Q: A glutamate in an acidic loop marks the site on our target, the bacterial plasmid maintenance system killer protein. The binder facing it is a nanobody.

The target: MELVYASKKVEEQCTDLKAAKKLFAGSSKLAVSLIARVNALEQAVVLKDIVVQRQFHFHKLLNKNGKNLDGLFAIDVKARQDPWRIILRPLDEDNEQFKPCNIDEIAGIVEIVRIEEVSRHYE

The starting nanobody: QWQLVESGGGLVQAGGSLRLSCTASGFELKYHKTGWYRQTAGNEREWVAFIKFKGRTKYADSVKGRFTISRDNAKNTVYLQMNSLKPEDTAVYYCAAERIARDSPSWGQGTPVTVSS

A model of the two together, with the target as the first chain:
């Protein structure tokens, strides 16, 4: 899929091993897994190729503490026991989010994903 | 805070050209869908052009072949080159950057363009 990033910081974290290690306080296991998961996202043809893979634990984020998380999804950086997630926004061909964002209807046609952040604050 | 500042508007005769500029501060344009809108008195803003994250462009049918959108990432600036201007191009032109986590774009103040016959 085409990957786009919310910022330079997020792009560097997802594409440069040194930046990934810094994010994870020096953990090479988490950093290598992040880069591998980002590569899997890039190699996927459509989002459904990721949604069906059990090891990613693809799931919708629910609104929390007044935050609007509509259109946001997560996958594990490494394992479900680790709190780290890759926060994803599916986009259409015009770089707009889907409204409504029903994953069952769109996963087979999504070719563009925005990586919003890599965070442990959603779990 | 995100800010967008348009410049380059003015009065031009039909068939003339103008180049609009929009400089961003507080964020980097390359990570956001950026575009131009225009508004005439008593009407809603209409989309003119946008530039996608990877630099691909899309234009409204009314401006195709006459207008060109471009981005200079080093200057954090988006441009609208307007050629073969017509009186119907008269409007206030607005730069916009999409804030996908929000319901509406960030807007500039607008730059007025008047095309005389």
């Amino acid at each position: 899929m085409e990957l786009v990033y919310a910022s330079k910081k997020v792009e560097e974290q997802c594409t440069d091993l040194k930046a990934a290690k810094k994010l994870f306080a020096g953990s090479s296991k988490l950093a290598v897994s992040l880069i591998a998961r980002v590569n899997a996202l890039e190699q996927a043809v459509v989002l459904k190729d990721i949604v069906v893979q059990r090891q990613f634990h693809f799931h919708k984020l629910l609104n929390k503490n007044g935050k609007n998380l509509d259109g946001l999804f997560a996958i594990d950086v490494k394992a479900r026991q680790d709190p780290w997630r890759i926060i994803l926004r599916p986009l259409d061909e015009d770089n707009e989010q889907f409204k409504p964002c029903n994953i069952d209807e769109i996963a087979g046609i999504v070719e563009i994903v925005r990586i919003e952040e890599v965070s442990r604050h959603y779990e | 805070q995100w800010q967008l500042v348009e410049s380059g508007g003015g009065l031009v005769q039909a068939g003339g050209s103008l180049r609009l500029s929009c400089t961003a501060s507080g964020f980097e344009l390359k990570y956001h869908k950026t575009g131009w809108y225009r508004q005439t008195a008593g009407n809603e803003r209409e989309w003119v052009a946008f530039i996608k994250f990877k630099g691909r462009t899309k234009y409204a049918d009314s401006v195709k072949g006459r207008f060109t959108i471009s981005r200079d990432n080093a200057k954090n600036t988006v441009y609208l080159q307007m050629n073969s201007l017509k009186p119907e191009d008269t409007a206030v032109y607005y730069c916009a950057a999409e804030r996908i986590a929000r319901d509406s774009p960030s807007w500039g103040q607008g730059t007025p363009v008047t095309v005389s016959s």

How is each swap judged?

A: Structures and outcomes alike come from a computer prediction, and nothing is measured in a lab. Each candidate is compared with the parent sequence, the best design so far. Numbering runs sequentially along each chain and follows no antibody scheme.

Q: What comes of K52V in CDR2 together with I100L in CDR3?

A: The pair is predicted to strengthen binding. V52 still rests against target N95 but gives up the lysine's hydrogen bond to the target's E93 backbone. L100 touches target R89, whereas isoleucine also reaches L91 and R114. These thinner contacts don't explain the gain, and neither swap can be credited alone. Both enter the parent sequence.

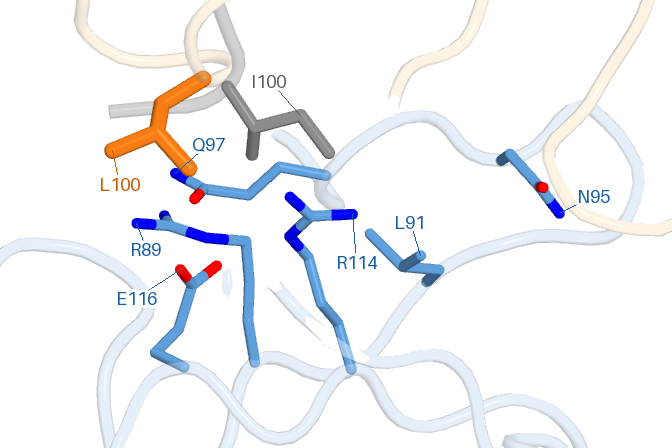
The I100L swap, old side chain gray and new orange, with target residues including R89, L91 and R114 in blue. Throughout, dashed lines are the polar contacts of just the one model drawn; the discussion ignores those that don't recur across predictions.

Q: And K54R, in CDR2?

A: Predicted binding is reduced, so K54 stays. The lysine lies against target E2. Arginine keeps that contact, adding a salt bridge to E2 and a hydrogen bond to the target's L3 backbone. Those additions look favorable and leave the decline unexplained.

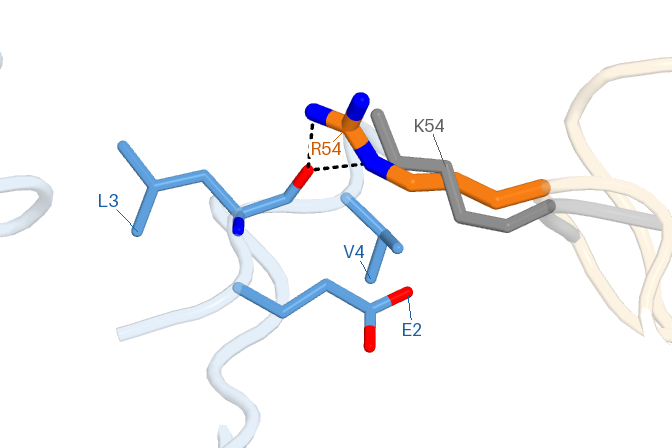
K54R beside target E2, L3 and V4.

Q: What does A101R do in CDR3?

A: It leaves predicted binding essentially unchanged and is not kept. Neither alanine nor arginine holds a lasting contact with the target. Elsewhere, binder K30 loses its salt bridge to target E11, at no apparent net cost.

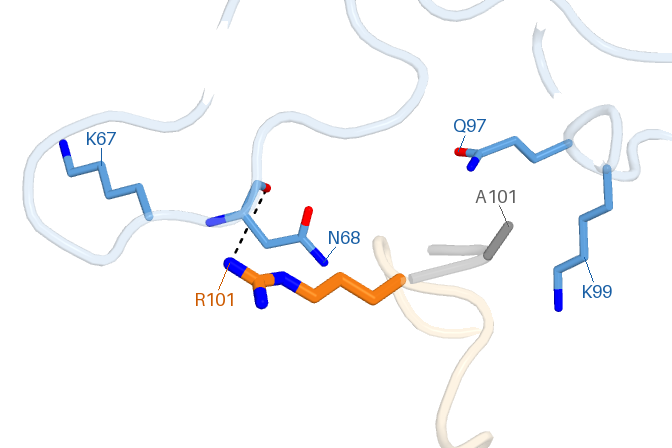
A101R with target K67, N68, Q97 and K99.

Q: How about Y31E, in CDR1?

A: This candidate is predicted to bind far more weakly. The tyrosine lies across target Y5, A6, S7, K8 and E11, where a strand leads into a helix. It also hydrogen-bonds to E11 and, through its backbone, to target R114. With glutamate, the nanobody cannot be placed reliably. Losing the broad ring and bringing a negative charge near E11 may both hurt.

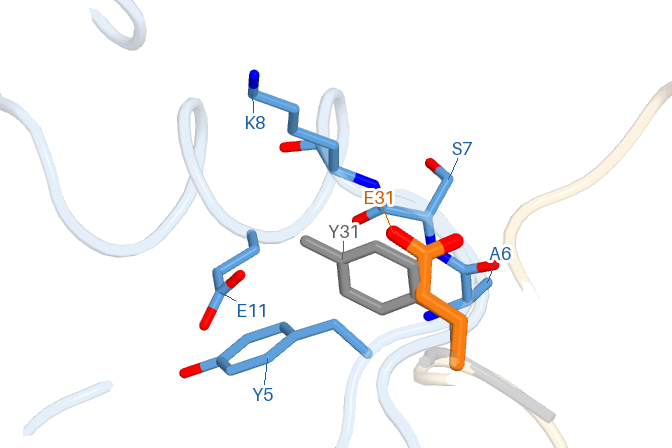
Y31E laid onto the parent's pose, with target Y5, A6, S7, K8 and E11.

Q: And Y31H?

A: It is predicted to destabilize the complex greatly, leaving no dependable binding geometry. Histidine is aromatic and can form hydrogen bonds, but it is shorter than tyrosine and may be unable to cover the same patch while reaching target E11.

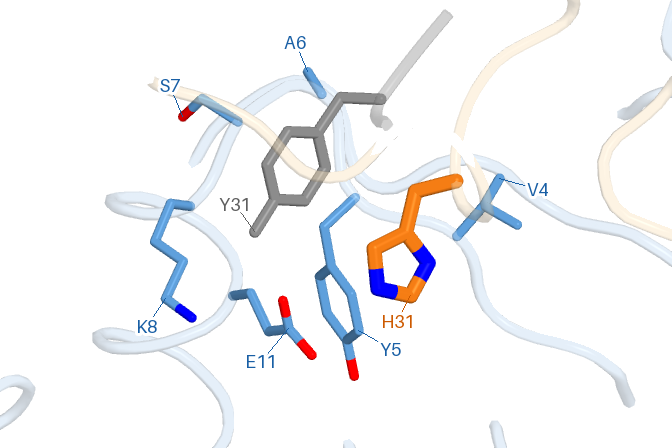
Y31H near target V4 through K8 and E11.

Q: What about Y31T combined with E98N in CDR3?

A: Predicted binding is sharply reduced, and the nanobody's position becomes uncertain. Asparagine removes a negative charge close to target E96, the loop glutamate, which in principle eases repulsion. Threonine, however, is much too small to reproduce the tyrosine's packing. This candidate cannot separate the two effects.

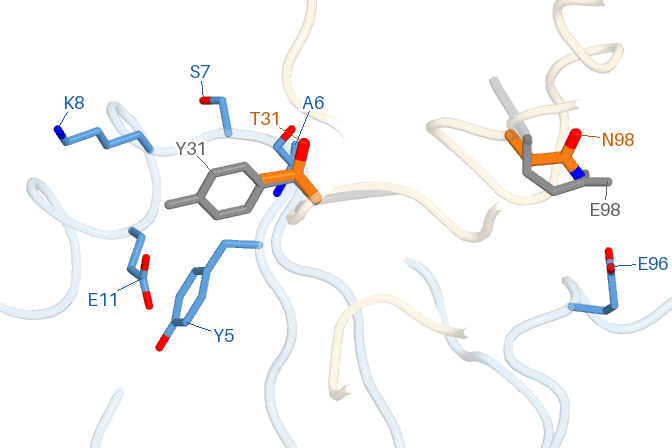
Y31T and E98N laid onto the parent's pose, with target Y5 through K8, E11 and E96.

Q: How does Y31I fare?

A: It is predicted to weaken binding severely, with no trustworthy arrangement of the complex. Isoleucine is hydrophobic but has neither a flat ring nor a hydroxyl to offer target E11, so greasiness alone seems insufficient here.

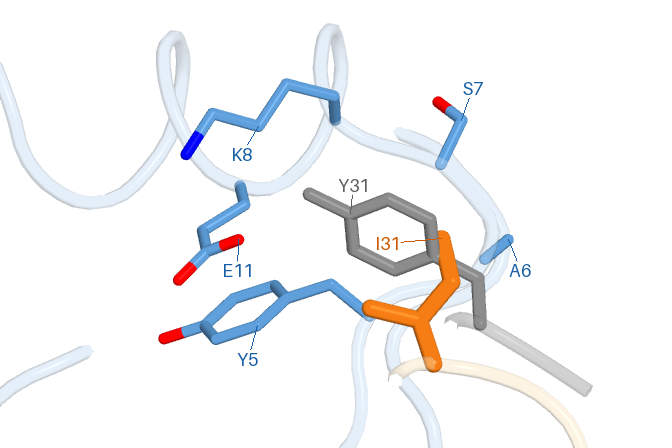
Y31I alongside target Y5, A6, S7, K8 and E11.

Q: What if K33L in CDR1 comes with R56L in CDR2?

A: The candidate is predicted to bind much more weakly, and its placement is unresolved. In the parent sequence, K33 forms a salt bridge with target E96 and a hydrogen bond to the D94 backbone. Binder R56 pairs with target D94 and bonds to the E93 backbone. Leucine side chains can do none of this, which probably leaves the acidic loop short of partners, though each swap's share is unknown.

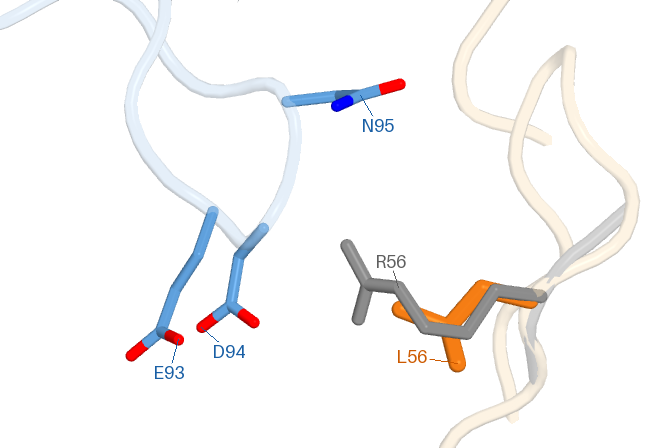
R56L laid onto the parent's pose, with target E93, D94 and N95.

Q: What follows from R102T in CDR3?

A: Predicted binding stays about the same, and R102 remains. Neither side chain engages the target consistently, so there is presumably little to lose or gain.

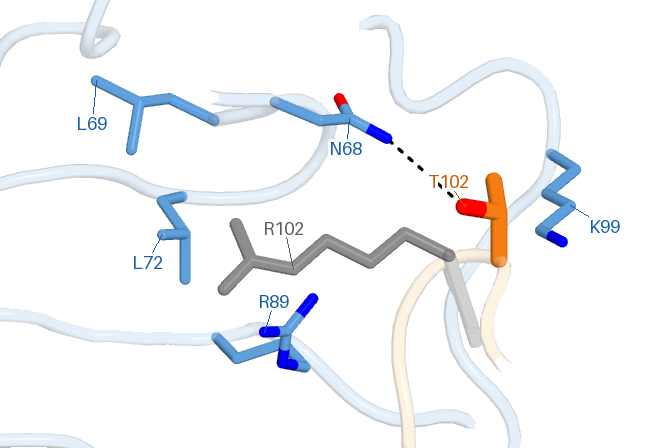
R102T with target N68, L69, L72, R89 and K99.

Q: And Y31Q?

A: Glutamine is predicted to destabilize the complex strongly, and no reliable fit emerges. Its amide could donate a hydrogen bond, but it lacks the ring that spreads over target Y5 through K8. Polarity alone appears to be a poor substitute too.

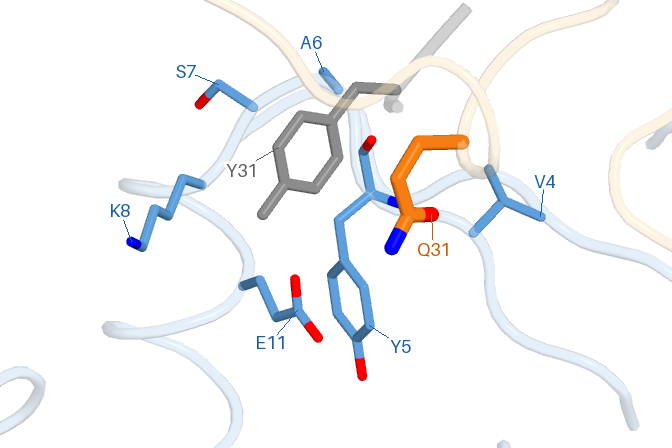
Y31Q facing target V4 through K8 and E11.

Q: What happens with R56G?

A: Predicted binding is roughly unchanged, and the parent sequence stands. Glycine drops the arginine's links to target E93 and D94, while binder L100 picks up contact with target R114. R56 therefore looks dispensable, which casts suspicion on K33L in the earlier leucine pair.

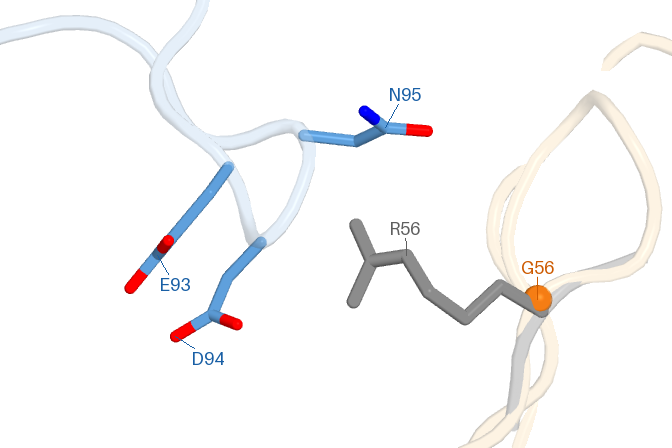
R56G next to target E93, D94 and N95.

Q: What about P105Y, in CDR3?

A: This candidate is predicted to bind more tightly and becomes the parent sequence. Proline makes no persistent contact, whereas the longer tyrosine hydrogen-bonds to target E96. Binder E28 also comes against target K8, binder L100 meets target R114, and binder D103 forms a salt bridge with target K99. The benefit may come from the new bond, from a loop freed of proline's constraint, or both.

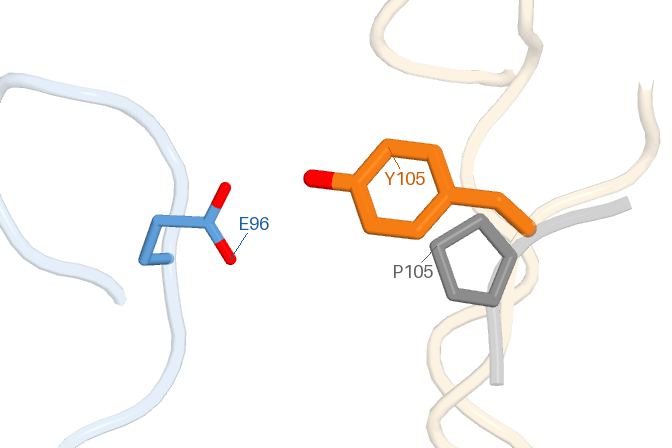
P105Y with target E96.

Q: How do K30R in CDR1 and A101R do together?

A: Predicted binding is about level, so neither is carried forward. R30 makes the same salt bridge to target E11 as lysine. Where A101 only grazes target R89, R101 forms a salt bridge with target E117 and a hydrogen bond with Y122. The contacts don't reveal why these extra bonds bring no gain.

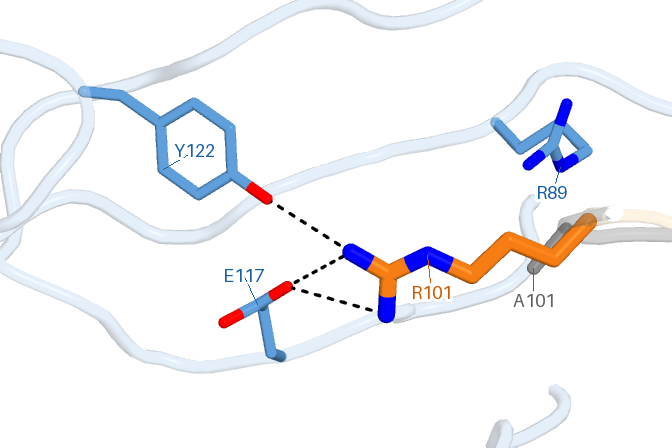
A101R with target R89, E117 and Y122.

Q: And L100Q with Y105R, both in CDR3?

A: Together they are predicted to weaken binding greatly. Leucine's packing against target R89 and R114 gives way to a glutamine that merely brushes R89 and E116. R105 loses the tyrosine's bond to target E96 and finds no lasting partner. Binder E28 and K30 also let go of target K8 and E11. Leucine may better suit the hydrocarbon stems of the target's arginines, but either swap could be responsible.

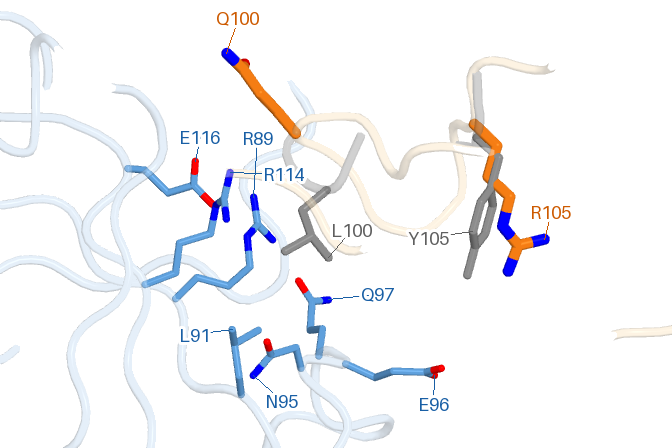
L100Q and Y105R with target residues including R89, E96, R114 and E116.

Q: What does K33V do?

A: Predicted binding is drastically reduced, with no credible placement of the nanobody. Valine can supply neither the salt bridge to target E96 nor the hydrogen bond to the D94 backbone. Because this swap comes alone, it suggests that the long, positive lysine anchors the acidic loop.

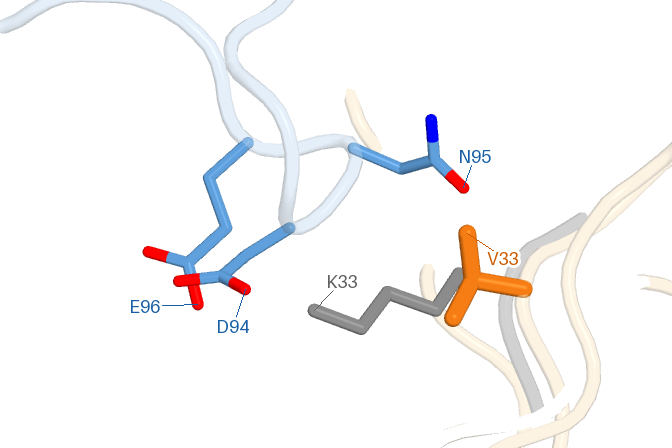
K33V beside target D94, N95 and E96.

Q: And E98R?

A: It is predicted to stabilize the complex and joins the parent sequence. The binder's glutamate sits close to the like charge of target E96, while arginine lies against E96 and forms a salt bridge. Turning repulsion into attraction apparently outweighs both the arginine's closeness to positive target K99 and the loss of binder Y105's bond to E96.

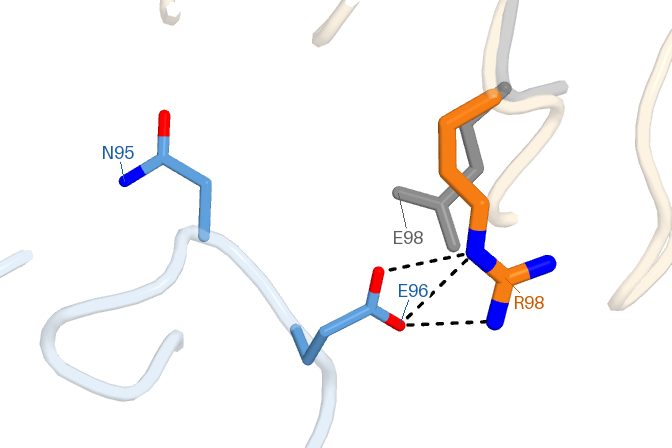
E98R near target N95 and E96.

Q: What about F53P, in CDR2?

A: Predicted binding is improved, and the swap is kept. Phenylalanine contacts target V4 and Y5, proline only V4, so packing doesn't account for the gain. Proline might hold the loop in a suitable shape, but that is conjecture.

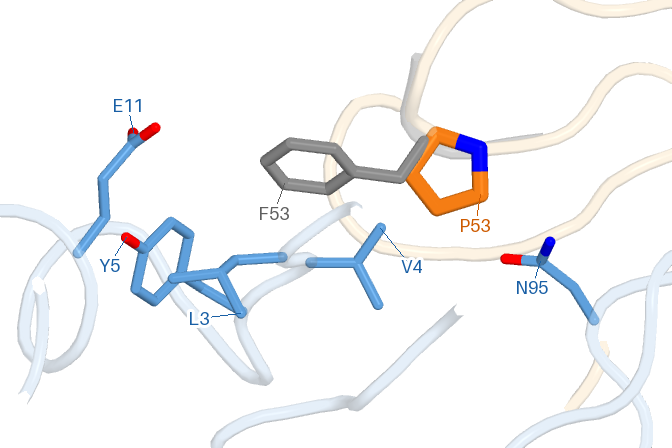
F53P with target residues including L3, V4 and Y5.

Q: And Y31P?

A: It is predicted to weaken binding, so Y31 stays. Proline retains contact with target A6 and S7 and the backbone bond to R114, but loses Y5, K8 and E11, consistent with a need for tyrosine's reach. Binder K30 also parts from target E11, and binder L100 from target L91. The drop is smaller than for the other swaps here, though the parent sequence differs too.

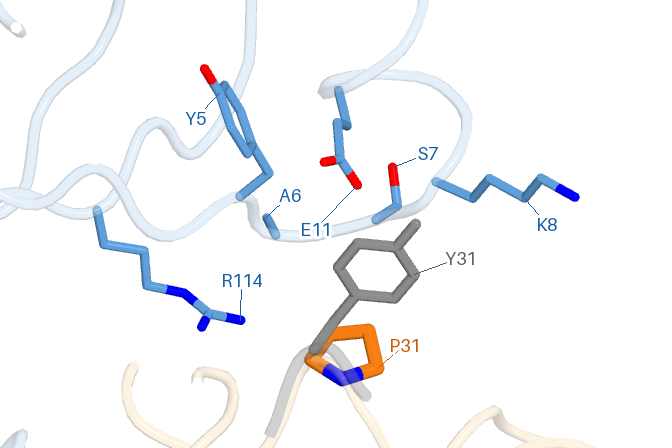
Y31P with target Y5 through K8, E11 and R114.

Q: Which design ranks highest overall?

A: The one carrying K52V, F53P, E98R, I100L and P105Y. It is predicted to bind far more tightly than the start, with a confidently modelled interface.

Its sequence: QWQLVESGGGLVQAGGSLRLSCTASGFELKYHKTGWYRQTAGNEREWVAFIVPKGRTKYADSVKGRFTISRDNAKNTVYLQMNSLKPEDTAVYYCAARRLARDSYSWGQGTPVTVSS

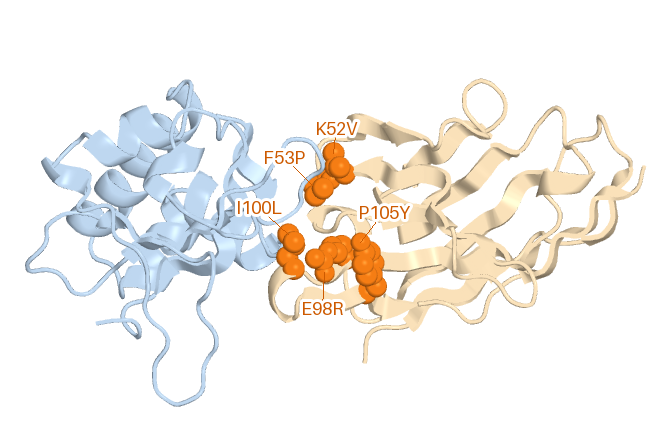
The whole final complex, target pale blue and binder pale orange, with side chains that differ from the start as orange spheres.

Q: So what does this target want from a binder?

A: The predictions favor tyrosine at binder position 31, covering target Y5 through K8 and bonding to E11. They also favor long, positive side chains facing target E96, namely lysine at 33 and arginine at 98. Binder F50 and K58 meet D94 in the same target loop, although no swap tests them.

Around that core, they prefer proline at 53, against target V4, and tyrosine at 105, though it holds no steady contact in the final complex. Valine at 52, against target N95, and leucine at 100, against target R89 and L91, are supported only as a pair.

They argue against replacing Y31 or K33, leaving an acid at 98, putting arginine at 54, or combining L100Q with Y105R. Extra salt bridges are no guarantee, since those from binder positions 54 and 101 come with no improvement in predicted binding.